# Fitting antibody side chains to the surface of ClpS

The site on ClpS, the Clp protease adapter protein of Acinetobacter baylyi, posed a mixed chemical problem. Its helices offered hydrophobic side chains to bury, while nearby acidic and polar groups needed partners for the hydrogen bonds they would otherwise make with water. The binder was an antibody Fv, numbered here sequentially along each chain. All structures were modelled, and every verdict on binding was a prediction drawn from them, not a measurement.

Target sequence: MGDSQSDEPEGDIAVQTAPPELKRPPLYAVVLLNDDYTPMDFVIEILQQYFALNLDQATQVMLTVHYEGKGVAGVYPRDIAETKANQVNNYARSQGHPLLCQIEPKD

Starting design: VH: QVQLVQSGAEVKKPGASVKVSCKGSGYTFTGGLIHWVRQAPGQRLEWIGEIFPLPGVTKYNQKFKGRVTLTVDISASTAYMELSSLRSEDTAVYYCARVGFGGRTQIWGQGTLVTVSS VL: DVVMTQSPLSLPVTPGEPASISCRSSQSLLRADGNSNLNWYLQKPGQSPQLLIYGASKRASGVPDRFSGSGSGTDFTLKISRVEAEDVGVYYCMQLSLESSTFGQGTKVEIK

Predicted structure:
């Protein structure tokens, strides 16, 4: 997400108060990686449970992971993205699957 | 043991339809994709399409779009391919294949000969 | 549509010697992860196809190490370091994508 703002002065004696520049938190993509072993329906379960995707959306992301090797499950501020990646990884391991979830800077 | 068992050979007249079944066993049916592939006598392998059983998402080779329908019955762990408006050129062995996540694991059915004769 | 072109279409080989099959795609097969969406299959006489190589270079389970795949993007090669009698049949490359999948014409490998 980009931002920029600038101030414009007036006349020869006017002073304009600059508004403070608002910072947006950096966004991170939460990605799933292909591993050749995790069942496709488990990947869909993960996408629905942790990323609130509906069945059609989850299926499309799963097929993207299948055919492209990775796919974006969602985009969040860093702390939320890390929490979701940790939750997914912990759950996958508890169910005996090697599915890997990581975060990447969005831009 | 993981396997795909296809329905038996069929003989059809031009203009008819055929529905080939592909029953999976030994794996969770919704854990992978089903591809359909055919091979006319002496010809190359030709991809027909694929279906992911949950929720029944399909993708078709444009050559067959409009004549082929892929479906599944999850409770029976069975995929189906129906080909309509049959022509003599549709005489082929039809295969189903189960493909796991990432493509490493594949199980192929034994093939179903469909003969279209006048 | 993606066109897959194999060469040669016929490959007589002597047992114990190497063999090489080329596959060219009309479009790049690079994935977002840097691998290429290219599989190699062997169809032995009277049998269903079997997967040899996926991801351009990864051997499928149970496939002998005399088979190797290489290449990226549009140009791919399957090599058999020492052909054995059981390796006869038709070899196919296949591109895969979210949109479609396409086989090459096939390369018939036979002992001579």
């Amino acid at each position: 997400m980009g931002d920029s703002q600038s101030d414009e002065p007036e006349g020869d004696i006017a002073v304009q108060t600059a508004p403070p520049e608002l910072k947006r938190p950096p966004l991170y993509a939460v990605v799933l990686l292909n591993d050749d072993y995790t069942p496709m329906d488990f990947v869909i379960e993960i996408l629905q449970q942790y990323f609130a995707l509906n069945l059609d959306q989850a299926t499309q992301v799963m097929l993207t992971v299948h055919y492209e090797g990775k796919g974006v499950a969602g985009v969040y501020p860093r702390d939320i993205a890390e929490t979701k990646a940790n939750q997914v990884n912990n759950y996958a391991r508890s169910q005996g699957h090697p599915l890997l979830c990581q975060i990447e800077p969005k831009d | 043991q993981v396997q795909l068992v296809q329905s038996g050979a069929e003989v059809k007249k031009p203009g008819a339809s055929v529905k080939v079944s592909c029953k999976g066993s030994g794996y969770t049916f919704t854990g992978g994709l089903i591809h359909w592939v055919r091979q006319a006598p002496g010809q190359r392998l030709e991809w027909i399409g694929e279906i992911f059983p949950l929720p029944g998402v399909t993708k078709y080779n444009q050559k067959f779009k409009g004549r082929v329908t892929l479906t599944v019955d999850i409770s029976a762990s069975t995929a189906y391919m129906e080909l309509s408006s049959l022509r003599s050129e549709d005489t082929a062995v039809y295969y189903c294949a189960r493909v796991g996540f990432g493509g490493r694991t594949q199980i192929w059915g034994q093939g179903t000969l469909v003969t279209v004769s006048s | 549509d993606v066109v897959m072109t194999q060469s040669p279409l016929s490959l007589p080989v002597t047992p114990g010697e190497p063999a090489s099959i080329s596959c060219r795609s009309s479009q790049s097969l690079l994935r977002a992860d840097g691998n290429s969406n290219l599989n190699w299959y062997l169809q032995k006489p009277g049998q269903s196809p079997q997967l040899l190589i996926y991801g351009a270079s990864k051997r499928a389970s149970g496939v002998p190490d005399r088979f190797s795949g290489s290449g990226s993007g549009t140009d791919f090669t399957l090599k058999i370091s020492r052909v054995e009698a059981e390796d006869v049949g038709v070899y196919y490359c296949m591109q895969l994508s979210l949109e479609s999948s396409t086989f090459g014409q096939g390369t018939k490998v036979e002992i001579k």

At the start, heavy-chain L33, F52 and F101 surrounded target M40, and the third heavy-chain binding loop, CDR-H3, met the target loop from N34 to T38. The light chain lay mainly along target Y67 and E68. Each variant was built on the best design so far and compared with it.

## 1. Heavy-chain G102L and light-chain A32N

Heavy-chain G102L with light-chain A32N was expected to hurt greatly. The glycine backbone had hydrogen-bonded to target N34 and H66. Leucine touched target N34 and D36 but kept only the H66 bond, while the light-chain asparagine lost some bonding to target E68. Bulk may have crowded CDR-H3, though neither change was tested alone.

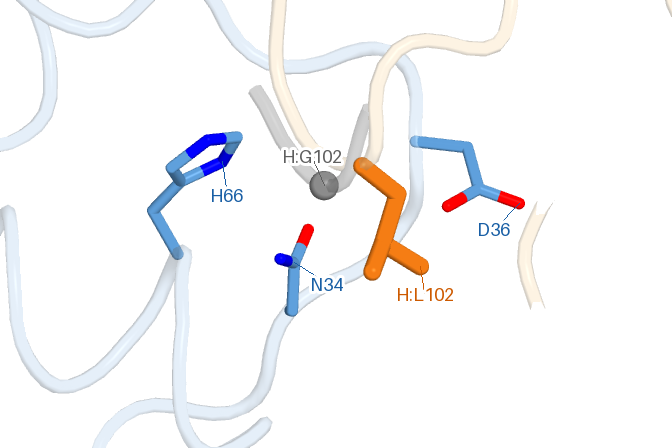
Heavy-chain G102L is shown with the old residue in gray, the new in orange, and target N34, D36 and H66 in blue. These views use one predicted model apiece and draw its polar contacts as dashes; the text goes by what most predictions agree on, which may be fewer bonds.

## 2. Heavy-chain V99I/F101L

The heavy-chain pair V99I/F101L was expected to hurt. F101 had nestled between the target's loop and helices; leucine retained target T38, M40, V65 and H66 but lost N34, D35, V43 and M62. Heavy-chain position 99 only grazed the target either way, so an underfilled pocket was the likelier cause.

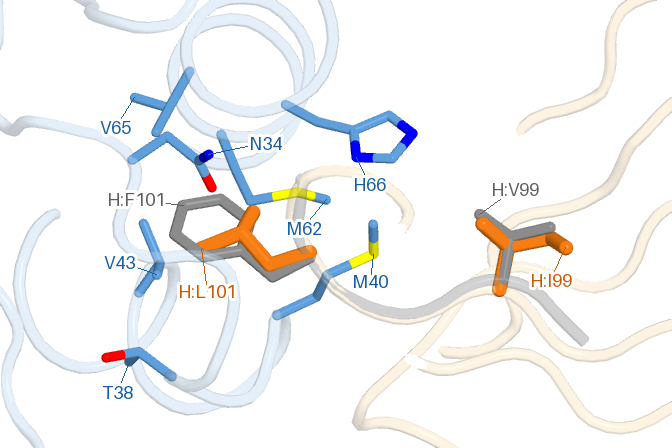
Heavy-chain V99I/F101L appears with target N34, M40, V43, M62 and H66.

## 3. Heavy-chain F52I and light-chain L98V

Combining heavy-chain F52I with light-chain L98V was expected to hurt. Isoleucine met target T59 and L63, giving up the ring's contacts with M40, I44 and M62. Valine kept target Y67 but fell short of L63 and T64. Both smaller side chains probably buried less of the helices.

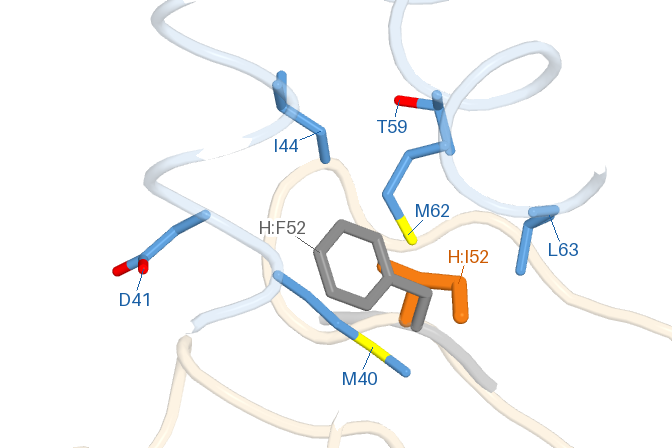
Heavy-chain F52I is drawn beside target M40, I44, T59, M62 and L63.

## 4. Heavy-chain G31H/G103M

Heavy-chain G31H/G103M was expected to hurt slightly. Histidine preserved the backbone hydrogen bond to target M40 and added contact with P39. Methionine lay against target H66 and Y67, where glycine had only brushed H66. These gains did not explain the small setback.

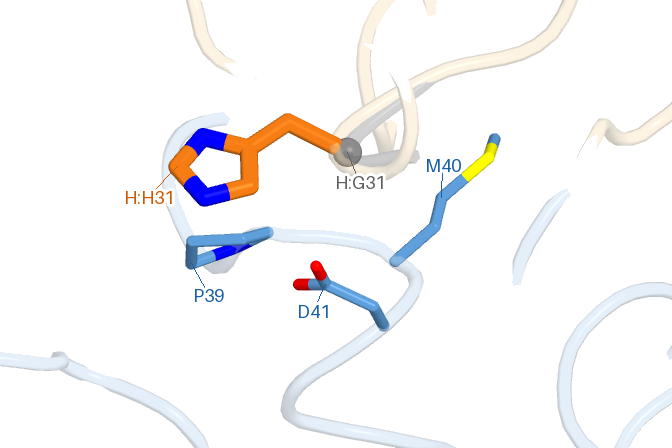
Heavy-chain G31H is shown with target P39, M40 and D41.

## 5. Light-chain S97Y/L98M

In the light chain, S97Y/L98M was expected to hurt. Serine had skimmed target Y67, and tyrosine found no lasting partner. Methionine kept leucine's contacts with target T64 and Y67 but, like valine before it, lost L63. Leucine may have fitted this helix better, although both replacements came with another change.

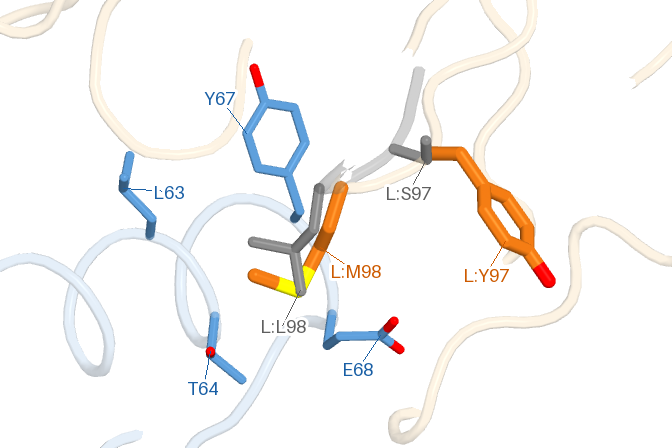
Light-chain S97Y/L98M appears beside target L63, T64, Y67 and E68.

## 6. Heavy-chain L33Y/F52W

Together, the heavy-chain changes L33Y/F52W were expected to hurt severely. Tyrosine gained a hydrogen bond to target H66 but lost L63 and Y67. Tryptophan took over those target residues and abandoned I44 and T59. The enlarged neighbours may have competed for space around target M40.

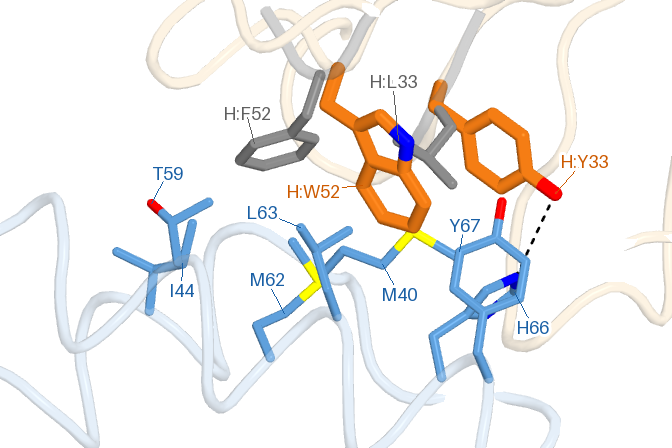
Heavy-chain L33Y/F52W is drawn with target M40, I44, T59, L63, H66 and Y67.

## 7. Heavy-chain T30Y/G102N

Heavy-chain T30Y/G102N was expected to hurt by a wide margin. Tyrosine lost threonine's hydrogen bonds to target D41, and heavy-chain G31 let go of the target M40 backbone. Asparagine engaged target D36 and Y37 in place of glycine's bonds to N34 and H66. Both variants replacing heavy-chain G102 fared badly, suggesting a need for glycine without isolating it.

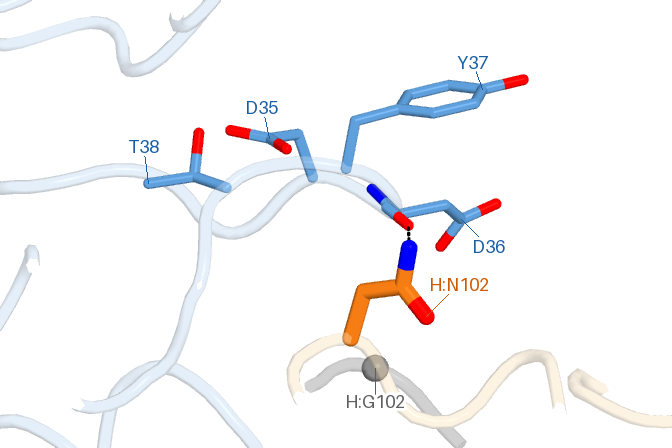
Heavy-chain G102N is shown near target D35, D36, Y37 and T38, with the old binder overlaid on the new pose.

## 8. Heavy-chain F52R/V99Y

Introducing heavy-chain F52R/V99Y was expected to hurt greatly. The binder could not be placed reliably, so its new contacts were uncertain. Plausibly, arginine brought charge into the greasy patch of target M40, I44 and M62, or tyrosine overfilled the space valine had occupied.

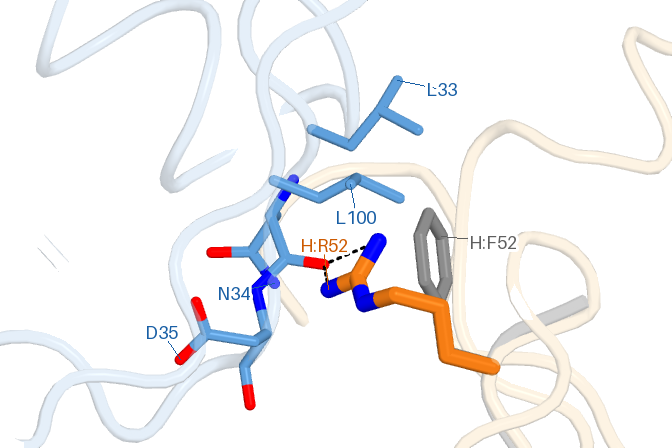
Heavy-chain F52R appears with target L33, N34, D35 and L100, with the old binder superimposed on the new pose.

## 9. Heavy-chain R104V

On its own, heavy-chain R104V was expected to hurt. Arginine had rested against target D36 and Y37 and hydrogen-bonded to the latter. Valine kept only the D36 contact, and light-chain Y54 lost its hold on that same target residue. This acidic loop seemed to prefer a long side chain able to donate a hydrogen bond.

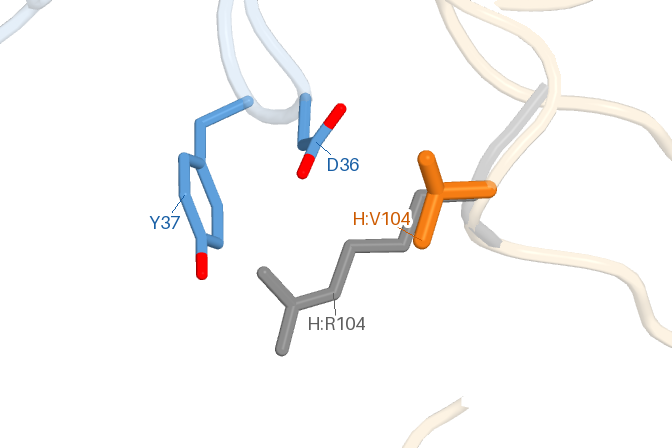
Heavy-chain R104V is drawn beside target D36 and Y37.

## 10. Light-chain L96D

Light-chain L96D was expected to make little difference and was not kept. Leucine had leaned on target Y67, which aspartate scarcely reached. Light-chain R31 picked up contact with that ring, perhaps offsetting the loss.

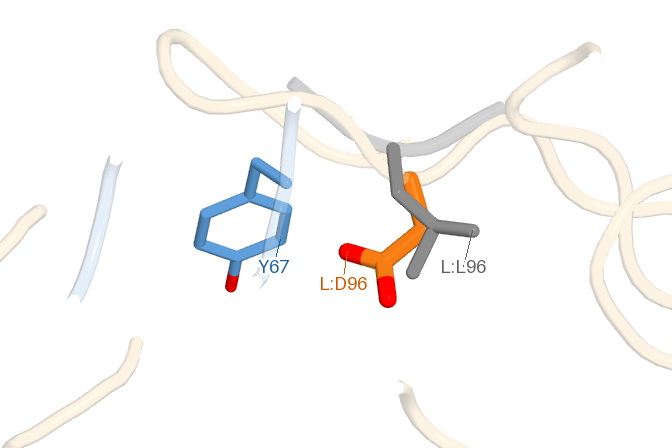
Light-chain L96D is shown with target Y67.

## 11. Heavy-chain R104K

On its own, heavy-chain R104K was expected to help, and it gave the best design so far. Lysine retained the contact with target D36 and the hydrogen bond to Y37, though it no longer lay against that ring. Unlike valine, it preserved reach and positive charge near the acidic loop. The contacts did not explain its advantage over arginine.

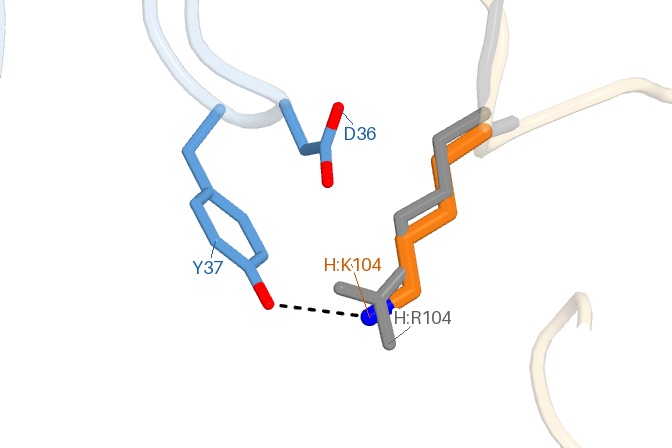
Heavy-chain R104K appears next to target D36 and Y37.

## 12. Heavy-chain L33S/F101N

The heavy-chain combination L33S/F101N was expected to hurt. Serine lost leucine's packing against target M40, L63 and Y67. Asparagine hydrogen-bonded to target N34, H66 and the backbone of D35 and T38, but gave up V43, M62 and V65. New polar bonds apparently could not repay the lost hydrophobic burial.

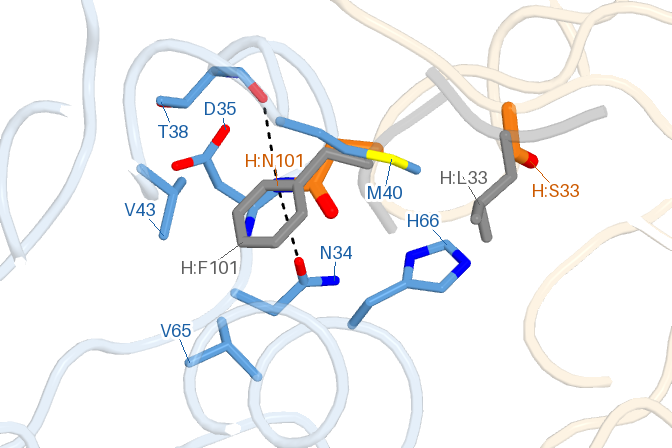
Heavy-chain L33S/F101N is drawn with target N34, D35, T38, M40 and H66.

## 13. Light-chain R31N/Y54A

Light-chain R31N/Y54A was expected neither to help nor to hurt, and was set aside. Asparagine touched target E68 as arginine had. Alanine lost tyrosine's packing and hydrogen bond with target D36, but light-chain K58 formed a salt bridge there, possibly compensating.

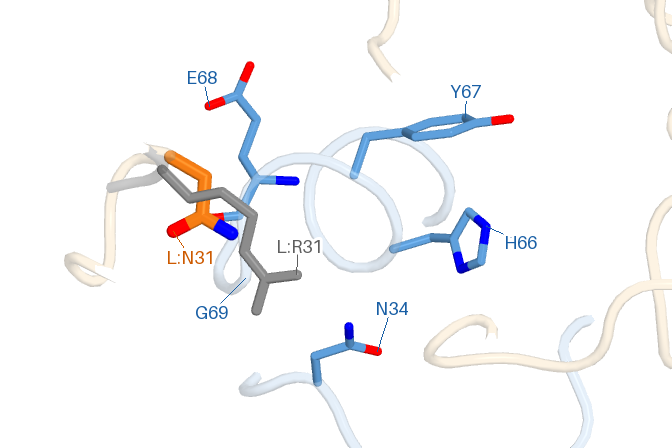
Light-chain R31N is shown near target H66, Y67, E68 and G69.

## 14. Heavy-chain T105H and light-chain A32L

Pairing heavy-chain T105H with light-chain A32L was expected to help, and both were carried forward. Threonine had hardly reached target D36, whereas histidine hydrogen-bonded to its backbone and rested on Y37. Leucine kept the backbone pairing with target E68 and added packing against E68 and K70. Either change could have contributed by extending the interface while leaving its centre intact.

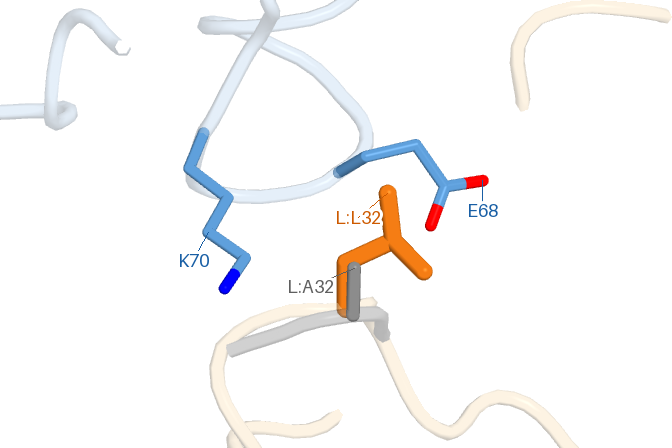
Light-chain A32L appears with target E68 and K70.

## 15. Light-chain L32S/D33N

With light-chain L32S/D33N, binding was expected to stay about level, so the best design so far stood. Serine gave up leucine's packing on target E68 but still bonded to its backbone and touched K70. Asparagine kept target G69 and lost the backbone bond to E68. This edge seemed tolerant of small polar residues.

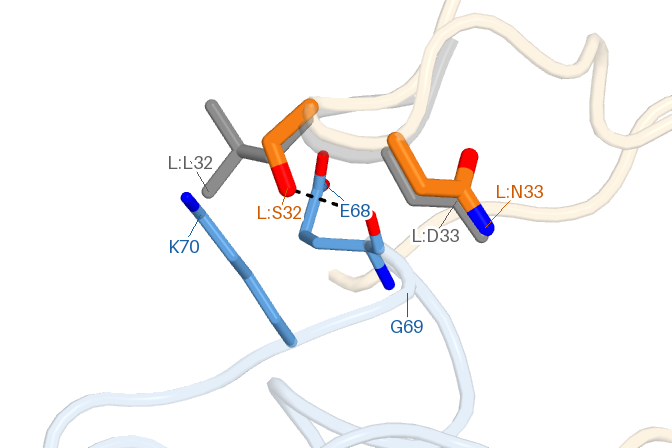
Light-chain L32S/D33N is drawn beside target E68, G69 and K70.

## 16. Heavy-chain G32S/P55S

Heavy-chain G32S/P55S was expected to help slightly, and both changes were retained. Heavy-chain S55 kept proline's contacts with target L55 and T59 and added a hydrogen bond to T59, while heavy-chain L54 settled against target D41 and I44. Heavy-chain position 32 still only brushed target M40. P55S was thus the likelier contributor, though it was not tested separately.

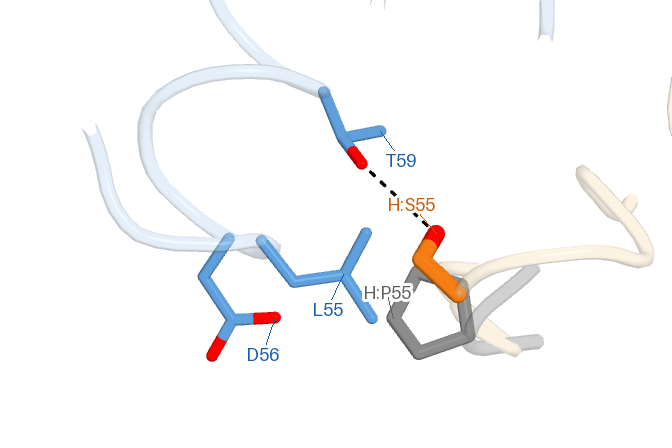
Heavy-chain P55S is shown with target L55, D56 and T59.

## 17. Heavy-chain K59F and light-chain L32Y

Heavy-chain K59F with light-chain L32Y was expected to be roughly neutral, and neither was kept. Lysine had grazed target Y67, whereas phenylalanine reached L63. Tyrosine lay on target G69 and K70 but lost leucine's hydrogen bonds to E68. The gains and losses may have cancelled.

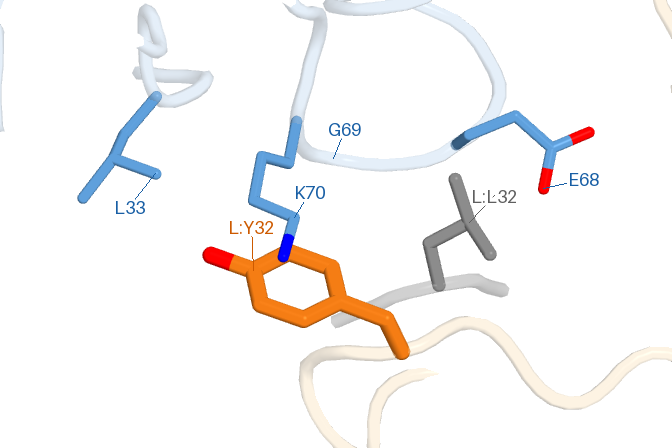
Light-chain L32Y appears near target L33, E68, G69 and K70.

## 18. Heavy-chain V99N and light-chain D33Y

Heavy-chain V99N plus light-chain D33Y left expected binding essentially unchanged and was not adopted. Asparagine, like valine, only skimmed target M40 and H66. Tyrosine preserved aspartate's contacts with target E68 and G69 and added L33 and K70. The extra contact brought no net benefit, perhaps because light-chain L32 lost a bond to target E68.

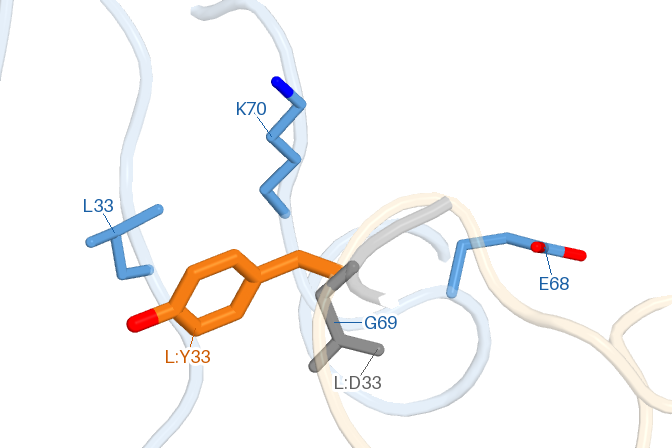
Light-chain D33Y is drawn with target L33, E68, G69 and K70.

## The best design overall

The best design carried heavy-chain G32S/P55S/R104K/T105H and light-chain A32L. Together, these changes were expected to help greatly relative to the start, and the interface was modelled with confidence.

Final design: VH: QVQLVQSGAEVKKPGASVKVSCKGSGYTFTGSLIHWVRQAPGQRLEWIGEIFPLSGVTKYNQKFKGRVTLTVDISASTAYMELSSLRSEDTAVYYCARVGFGGKHQIWGQGTLVTVSS VL: DVVMTQSPLSLPVTPGEPASISCRSSQSLLRLDGNSNLNWYLQKPGQSPQLLIYGASKRASGVPDRFSGSGSGTDFTLKISRVEAEDVGVYYCMQLSLESSTFGQGTKVEIK

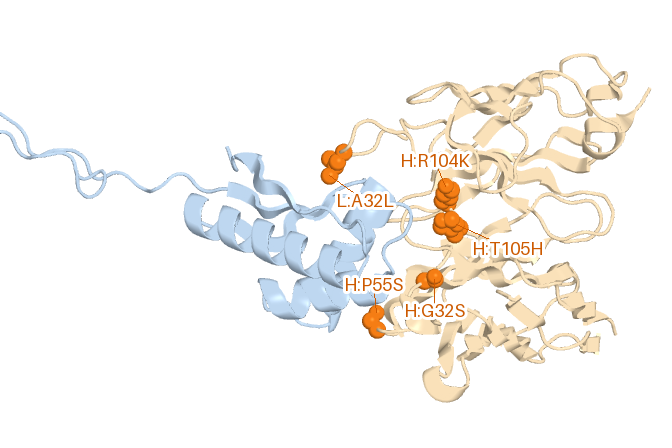
The whole final complex shows the target in pale blue, the binder in pale orange, and side chains that differ from the start as orange spheres.

## What ClpS wanted from a binder

The predictions favored a closely fitted hydrophobic centre, although paired changes left most individual roles inferred. Heavy-chain F101 filled the pocket lined by target M40, V43, M62 and V65, while heavy-chain F52 and L33 and light-chain L98 covered the adjoining helices. Heavy-chain T30, G31 and G102 supplied hydrogen bonds around this centre.

At the rim, the predictions favored a long, positive side chain at heavy-chain position 104 beside target D36, with lysine ahead of arginine. They also favored variants offering hydrogen bonds from heavy-chain H105 to the target D36 backbone and, more modestly, from heavy-chain S55 to target T59. Light-chain position 32 suited leucine, with its backbone paired to target E68, though that edge accepted varied chemistry.

The changes to avoid, by these predictions, were those that shrank the central hydrophobic residues, made them polar or charged, enlarged heavy-chain L33 and F52 together, or added bulk at heavy-chain G102. Extra contacts alone did not guarantee stronger predicted binding.